Side-chain edits in an antibody Fv modelled against methylmalonyl-CoA mutase

The target was methylmalonyl-CoA mutase from Alphaproteobacteria, possibly a single domain of it.

Target sequence (residues named without a prefix): MRQDEGLTRSVTRVLLVQLGNPVGDEIAQVVARSLRDLGVDVVYGGLQDSLQDIVQAAMQEDVDVVGVQLDSGNALDVSEKIGGQLSGIKVVQLAPNMTVEEAVTVIKEAGA

Starting Fv (heavy chain H:, light chain L:, each numbered sequentially): VH: EVQLVESGGGLVQPGGSLRLSCAASGYSISRYGLHWVRQAPGKGLEWIGGIYLRSNKIIFSPKFKGRFTISADTSKNTAYLQMNSLRAEDTAVYYCARQSYVTPDIYWGQGTLVTVSS VL: DIQMTQSPSSLSASVGDRVTITCRASSSDVTNALHWYQQKPGKAPKLLIYSVSKLQSGVPSRFSGSRSGTDFTLTISSLQPEDFATYYCQQLNQPTTFGQGTKVEIK

Structure prediction before any mutation:
């Protein structure tokens, strides 16, 4: 890792988490690896029990973007529920049917 | 390799002041929160506060707010704990630490001893 | 603010014993961001378990962690000579707090 590169320009830092019982945990890991290959600083948080766990993780990890994957069929609007608690942090909800490429694009655009 | 090295500890009289340093290497303190924790002789670990440079946030334990301040110099990759109006109960080993909420990437310095005694 | 009450404060045990240490949170606001540390005299704390139950790399499987409500438990299934130390929990919701510690001594 180049130790100094992040000091001279902004490097997007992303918390990637899952809520509920999502299928395809391996796909989230592929998304994490793909983001890292593109120079994104990824904190892979895995499955979280609650929205409040996600809020605390985002604050403690001091991230720019939180990517949240929900179960298929879950109608929860994560941005509505926790966006106000995360001022300065973009919340991105990853749709159940997103491809790896789509998820990577949405997350990178949120950090731009 | 991530390393944290505290310095600046020593003997100080009650009412005095002391500034501790935490020199970080292997990562940038501008990217991760840095925390101060102390441990009085024979006692437990006690969190003092932390600094998050990405979000320009300093957070303190309510016990320490007012007498202690936390700052950093990103050009030196170093954080500081300024301690004022020191008392005998402030005698402790002071650690700096990089902590993580959801990952095992947790690093501690070796600690620096502060002794407050007349 | 969440306080962690750790029990017992100390215990004496023999090699091979099962040891259980508990941290109780003062509030149901506590999350699964709870870590367990081992500390030996003169050393910085060493992470054993993060996020309630996840083992740090290199930590023996005799260590385990669990949660029931506001109670968090560290278990050592068969105590070894190298396990005589002081153990701390840390909850990481800000402001973060530690339990007061449990000293495990040889009987």
């Amino acid at each position: 890792m180049r130790q100094d590169e992040g000091l001279t320009r902004s490097v997007t830092r992303v918390l990637l988490v899952q809520l509920g019982n999502p299928v395809g945990d391996e796909i989230a890991q592929v998304v994490a690896r793909s983001l890292r290959d593109l120079g994104v600083d990824v904190v892979y948080g895995g499955l979280q029990d609650s929205l409040q766990d996600i809020v605390q993780a985002a604050m403690q990890e001091d991230v720019d973007v939180v990517g949240v994957q929900l179960d298929s069929g879950n109608a929860l609007d994560v941005s509505e529920k926790i966006g106000g608690q995360l001022s300065g942090i973009k919340v991105v909800q990853l749709a159940p049917n997103m491809t790896v490429e789509e998820a990577v694009t949405v997350i990178k655009e949120a950090g731009a | 390799e991530v390393q944290l090295v505290e310095s600046g500890g020593g003997l100080v009289q009650p009412g005095g002041s002391l500034r501790l340093s935490c020199a970080a290497s292997g990562y940038s303190i501008s990217r991760y929160g840095l925390h101060w924790v102390r441990q009085a002789p024979g006692k437990g670990l006690e969190w003092i506060g932390g600094i998050y440079l990405r979000s320009n946030k300093i957070i303190f334990s309510p016990k320490f707010k007012g007498r202690f301040t936390i700052s950093a110099d990103t050009s030196k990759n170093t954080a500081y704990l300024q301690m004022n109006s020191l008392r005998a109960e402030d005698t402790a080993v002071y650690y700096c630490a990089r902590q993580s909420y959801v990952t095992p990437d947790i690093y501690w310095g070796q600690g620096t001893l502060v002794t407050v005694s007349s | 603010d969440i306080q962690m009450t750790q029990s017992p404060s100390s215990l004496s045990a023999s090699v091979g014993d099962r040891v259980t240490i508990t941290c109780r949170a003062s509030s149901s606001d506590v999350t699964n961001a709870l870590h367990w540390y081992q500390q030996k005299p003169g050393k910085a704390p060493k992470l054993l378990i993060y996020s309630v139950s996840k083992l740090q790399s290199g930590v023996p499987s005799r260590f385990s962690g669990s949660r029931s409500g506001t109670d968090f438990t560290l278990t050592i299934s068969s105590l070894q000579p190298e396990d005589f130390a002081t153990y701390y929990c840390q909850q990481l919701n800000q402001p973060t707090t530690f339990g007061q510690g449990t000293k495990v001594e040889i009987k």

All structures and binding outcomes described here were predicted by computation rather than measured.

1. The edit H:Ser55Asp replaced a CDR-H2 serine that hydrogen-bonded to Asp62 of the target. The variant ranked worse than the starting design and was set aside. It could not be placed reliably on the target, plausibly because a hydrogen-bond donor had become a carboxylate facing another carboxylate.

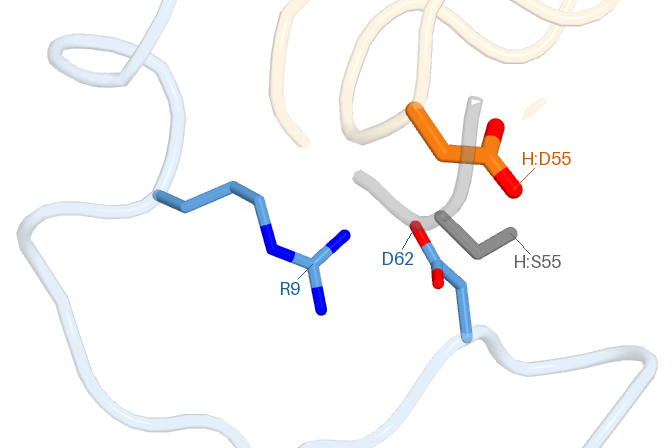
H:Ser55Asp with Arg9 and Asp62, showing the old side chain in gray, the new one in orange and target residues in blue. Only one of the repeated predictions is pictured each time, with dashes for its possible hydrogen bonds; a bond that most other predictions lack is treated as absent in the text.

2. H:Tyr52Phe removed the hydroxyl from a CDR-H2 ring that lay against Gln60 and Asp62. The ranking hardly moved, and the tyrosine was retained. Phenylalanine kept both contacts, while H:Arg54 gained a hydrogen bond to the Val11 backbone. The ring therefore seemed to matter more than its hydroxyl.

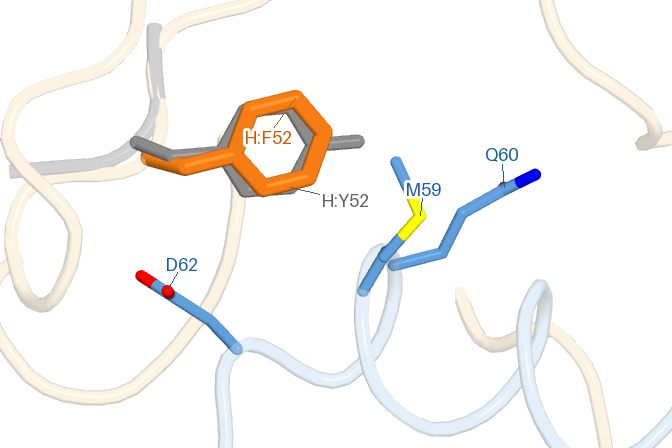
H:Tyr52Phe with Met59, Gln60 and Asp62.

3. This trial combined H:Ile106Pro, at a CDR-H3 position without lasting target contact, with L:Asn93Asp, at a CDR-L3 residue resting against Gln56. The modelled interaction became much weaker, and both edits were dropped. No dependable binding geometry emerged. Proline may have distorted its loop, or aspartate may have been repelled by the acidic target surface.

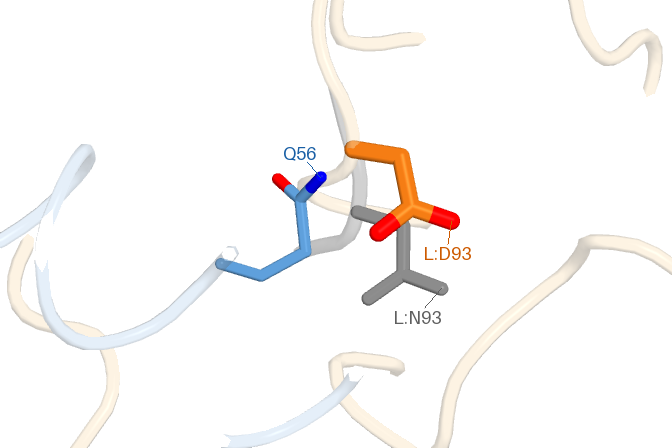
L:Asn93Asp with Gln56.

4. H:Val102Thr put a hydroxyl on a CDR-H3 residue that touched Gly45 and Glu61 and hydrogen-bonded to the latter through its backbone. The design ranked about level with the start, so valine stayed. The Fv shifted, leaving threonine only grazing Gly45, Gln48, Ala57 and Glu61. The contacts did not explain why this looser fit carried no clear cost.

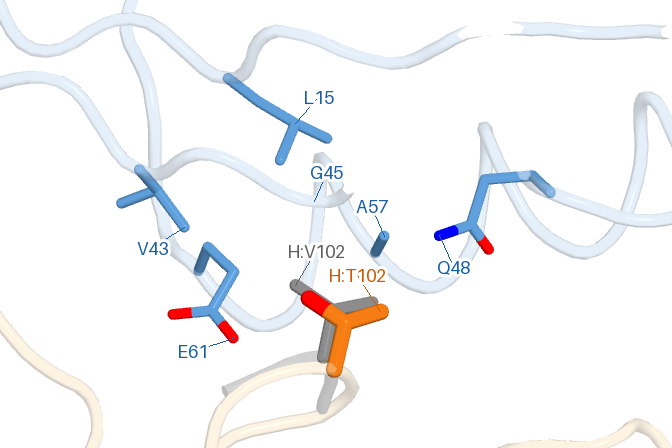
H:Val102Thr with Gly45, Gln48, Ala57 and Glu61.

5. H:Arg31Lys in CDR-H1 was paired with H:Arg54Glu in CDR-H2. H:Arg31 touched Val11, whereas H:Arg54 lay against Arg13 and Asp62, hydrogen-bonded with Asp62 and formed a salt bridge with Asp64. The pair ranked far worse and was discarded. The complex could not be modelled with confidence. Charge reversal beside two aspartates was the likeliest cause, although it was not tested alone.

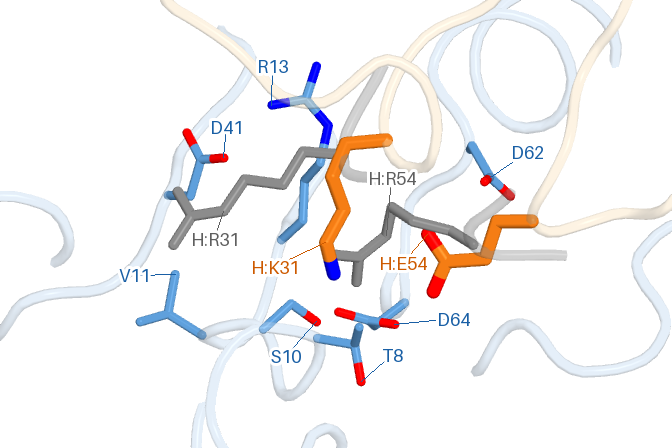
H:Arg54Glu and H:Arg31Lys with Val11, Arg13, Asp62 and Asp64.

6. H:Arg54Lys altered the same partner of Asp62 and Asp64, alongside H:Tyr27Leu at a CDR-H1 position with no persistent contact. The modelled interaction was essentially unchanged, and neither edit was kept. H:Leu27 remained unengaged, while lysine preserved the Asp64 salt bridge and hydrogen-bonded to the Val63 backbone. H:Arg98 gained a salt bridge with Glu61 but approached the like-charged Arg13. Either positive side chain thus appeared adequate at H:54.

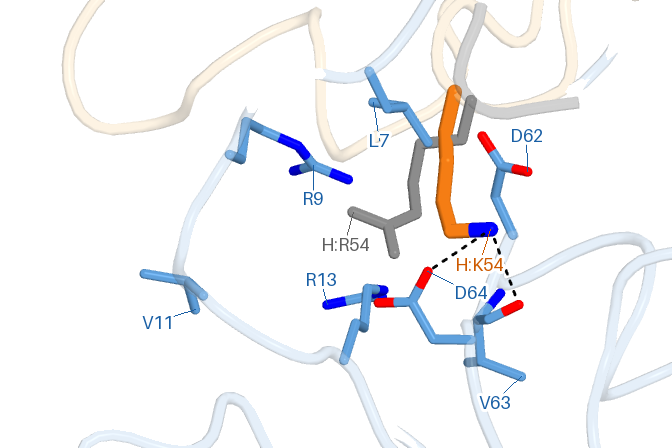
H:Arg54Lys with Arg13, Asp62, Val63 and Asp64.

7. H:Tyr27Phe changed that unengaged CDR-H1 tyrosine on its own. It ranked much like the start, which remained the best design so far. Phenylalanine found no stable partner, although H:Arg54 gained a hydrogen bond to the Val11 backbone. This position seemed to contribute little to the interface.

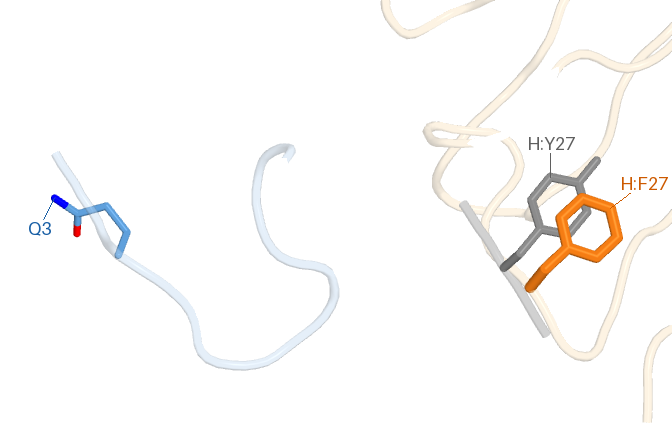
H:Tyr27Phe with Gln3.

8. H:Val102Ala shortened the side chain lying against Gly45 and Glu61, and L:Leu92Thr replaced a CDR-L3 leucine that only brushed Gln60. The modelled interaction weakened, and the edits were not retained. Alanine kept the backbone hydrogen bond to Glu61 but lost the packing. Threonine hydrogen-bonded to Gln60, and L:Asn32 engaged Asp53 as L:Thr31 stopped packing there. The new polar contacts may not have repaid the lost packing, but neither edit was isolated.

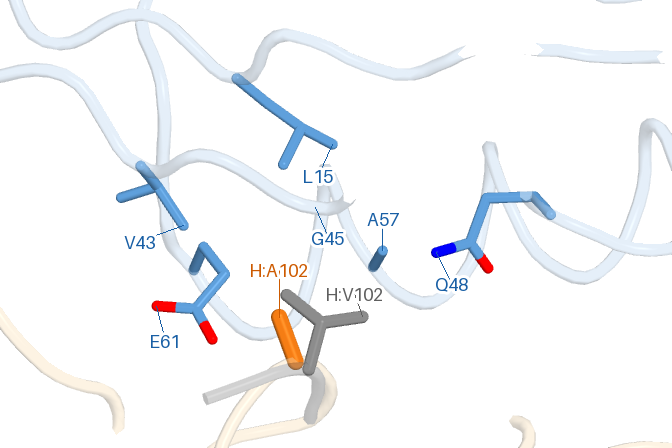
H:Val102Ala with Gly45, Ala57 and Glu61.

9. H:Ser100Phe replaced a CDR-H3 serine hydrogen-bonded to Glu61, while L:Asp29Glu lengthened a CDR-L1 residue lacking a regular partner. This variant ranked better and became the best design so far. Phenylalanine and H:Tyr101 packed against Glu61, the H:Thr103 backbone hydrogen-bonded to it, and H:Lys57 met Met59. L:Glu29 scarcely reached Asp53, and H:Tyr32 and H:Arg54 gave up some contacts. Closer enclosure of Glu61 was a plausible explanation, though the gain belonged to the pair.

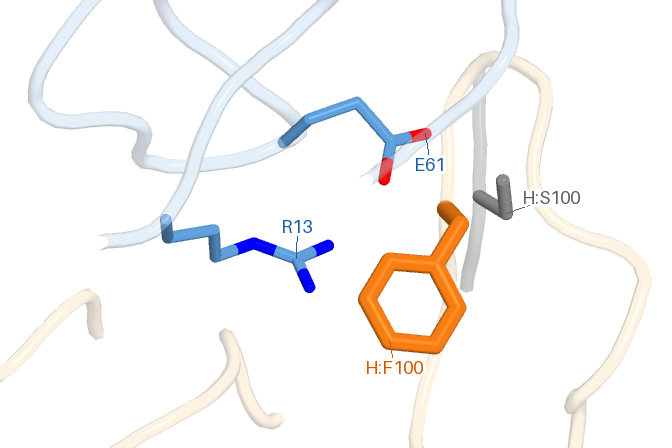
H:Ser100Phe with Arg13 and Glu61.

10. H:Phe100Trp enlarged the new ring against Glu61, and H:Leu53Phe changed a CDR-H2 residue with no sustained contact. The result ranked far below the trial 9 design, which was kept. No reliable complex was predicted. Tryptophan may have been too bulky beside Glu61, or H:Phe53 may have disturbed its own loop.

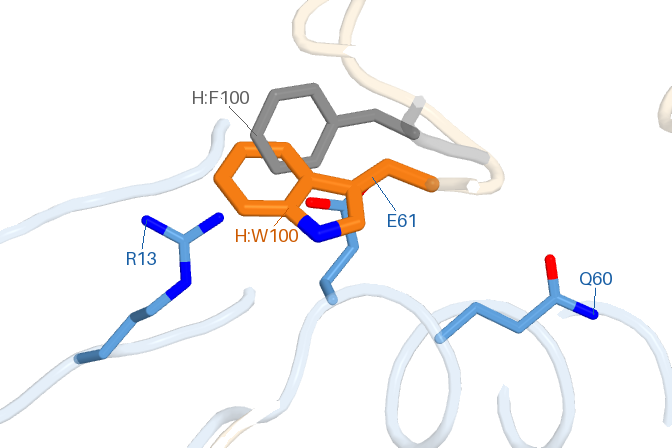
H:Phe100Trp with Arg13, Gln60 and Glu61.

11. H:Ser30Gln lengthened a CDR-H1 residue that had no consistent contact with the target. The modelled interaction grew stronger, and the edit was carried forward. Glutamine had no consistent contact either, but H:Arg54 now packed against Asp64 and H:Ile59 against Met59. The effect was presumably indirect, perhaps through the seating of neighbouring loops.

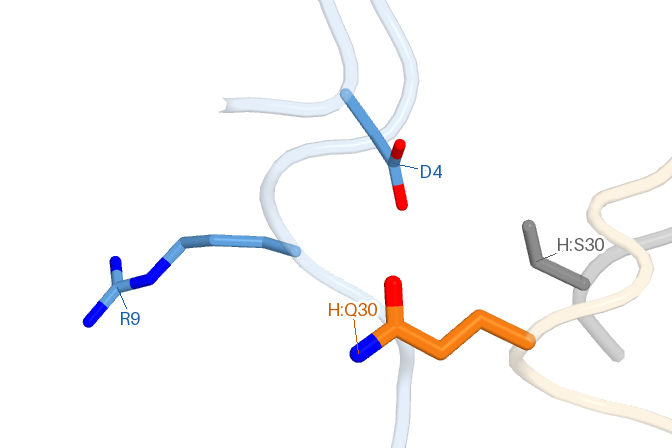
H:Ser30Gln with Asp4 and Arg9.

12. H:Tyr32Glu replaced a CDR-H1 tyrosine that lay against Arg13 and Asp62 and hydrogen-bonded to Asp41. It came with L:Asn93Glu, where asparagine lightly touched Asp53 and Gln56. The variant ranked far worse than the best design so far and was rejected. Its placement was uncertain. Both edits brought negative charge toward target aspartates, so repulsion probably contributed, as may the loss of the ring.

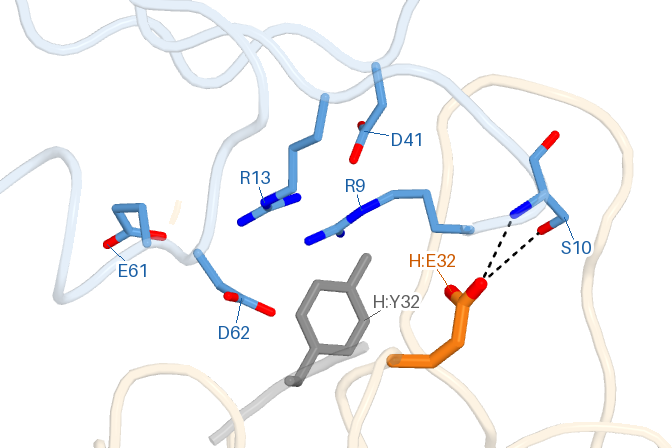
H:Tyr32Glu with Arg13, Asp41 and Asp62.

13. H:Arg31Lys was next combined with H:Thr103Arg in CDR-H3. By now H:Arg31 lay against Arg13, hydrogen-bonded to the Asp62 backbone and formed a salt bridge with Asp64, while H:Thr103 hydrogen-bonded to Arg13 and Glu61. A weaker modelled interaction followed, and both edits were dropped. The Fv shifted, leaving lysine only a backbone hydrogen bond to Arg13. H:Arg103 touched Val43 and paired with Glu61, but sat near the positive Arg13, and H:Gly33 lost its bond to Asp62. The new salt bridge apparently could not replace the disrupted network.

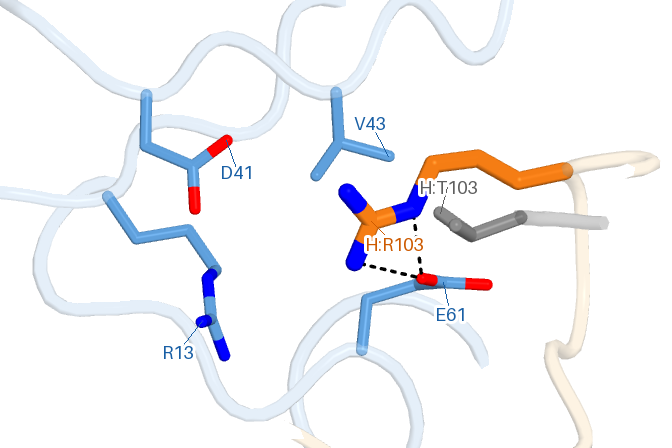
H:Thr103Arg with Arg13, Val43 and Glu61.

14. H:Ser55Thr added a methyl group to a serine that no longer held a steady contact. L:Thr31Gly removed a CDR-L1 side chain that touched Asp49 and hydrogen-bonded to Asp53. Together they ranked better and were adopted. H:Thr55 packed against Ile89, glycine only skimmed the two aspartates, and L:Asn93 hydrogen-bonded to Asp53 and packed against Gln56. H:Arg54 and H:Ile59 lost some packing. The gain may have come from the nonpolar contact, the light-chain rearrangement or both.

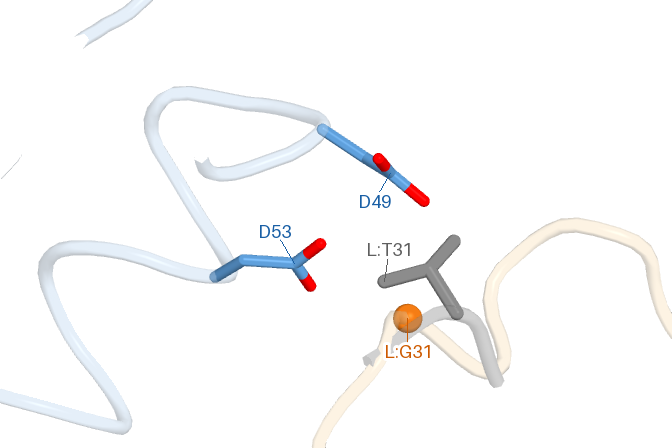
L:Thr31Gly with Asp49 and Asp53.

15. H:Tyr52Trp enlarged the ring against Gln60 and Asp62, and H:Tyr101Leu replaced a CDR-H3 ring spanning Gln56, Ala57, Gln60 and Glu61. The modelled interaction was far weaker, so the trial 14 design stood. Tryptophan hydrogen-bonded to Asp62 but lost the packing. Leucine kept the backbone bond to Glu61 yet covered only Ala57 and Gln60, and light-chain hydrogen bonds to Asp53 and Gln56 disappeared. Poorer coverage of this helix probably outweighed new contacts elsewhere with Leu7 and Val43.

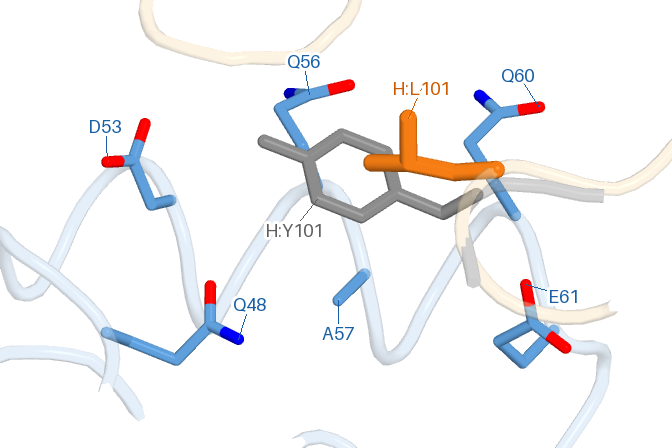
H:Tyr101Leu with Gln56, Ala57, Gln60 and Glu61.

16. H:Arg31Phe replaced the arginine engaging Arg13, Asp62 and Asp64, and H:Val102Gln replaced the valine held against Glu61. The design ranked far worse, and neither edit was taken up. Modelling gave no trustworthy arrangement. Loss of a salt bridge to Asp64, or crowding of Glu61 by a longer polar side chain, could have been responsible.

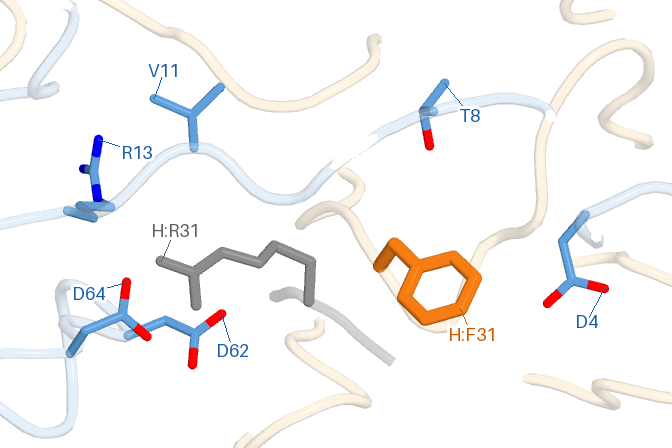
H:Arg31Phe with Arg13, Asp62 and Asp64.

The best design overall came from trial 14 and carried H:Ser30Gln, H:Ser55Thr, H:Ser100Phe, L:Asp29Glu and L:Thr31Gly. It ranked far better than the start, and its interface was predicted with confidence.

Final sequence: VH: EVQLVESGGGLVQPGGSLRLSCAASGYSIQRYGLHWVRQAPGKGLEWIGGIYLRTNKIIFSPKFKGRFTISADTSKNTAYLQMNSLRAEDTAVYYCARQFYVTPDIYWGQGTLVTVSS VL: DIQMTQSPSSLSASVGDRVTITCRASSSEVGNALHWYQQKPGKAPKLLIYSVSKLQSGVPSRFSGSRSGTDFTLTISSLQPEDFATYYCQQLNQPTTFGQGTKVEIK

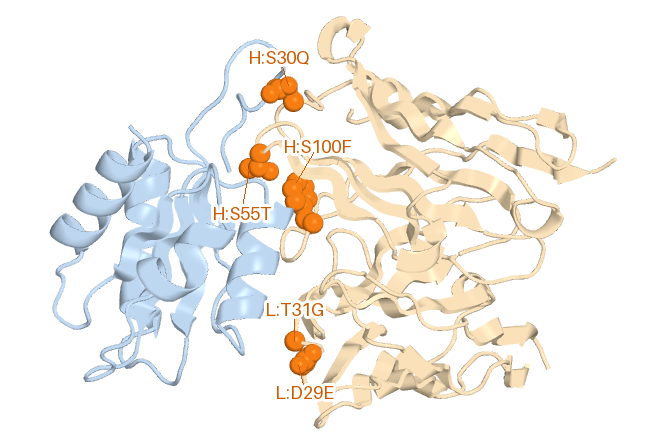
The whole final complex, with the target in pale blue, the binder in pale orange and side chains that differ from the start as orange spheres.

The predictions favored a binder that covered the target helix from Asp53 to Glu61 and complemented the acidic loop after it. CDR-H3 enclosed Glu61 with backbone hydrogen bonds from H:101 to H:103. Its favored side chains were phenylalanine at H:100, tyrosine at H:101, a compact branched residue at H:102 and a hydrogen-bonding threonine at H:103. Around Asp62 and Asp64, the models favored positive charge at H:31 and H:54, with lysine tolerated at the latter, and single aromatic rings at H:32 and H:52. At the margins, H:Thr55 met Ile89, neutral L:Asn93 engaged Asp53 and Gln56, and L:Asn32 and L:Arg67 held Asp49, while H:Gln30 helped without a lasting contact of its own.

The predictions disfavored new negative charge facing this acidic surface, since every design that added it at H:32, H:54, H:55 or L:93 ranked worse. Designs also fell back with tryptophan at H:52 or H:100, leucine at H:101, alanine or glutamine at H:102, arginine at H:103, or a replacement for H:Arg31. Of these edits only H:Ser55Asp was tested alone, so the other cautions rested on paired edits.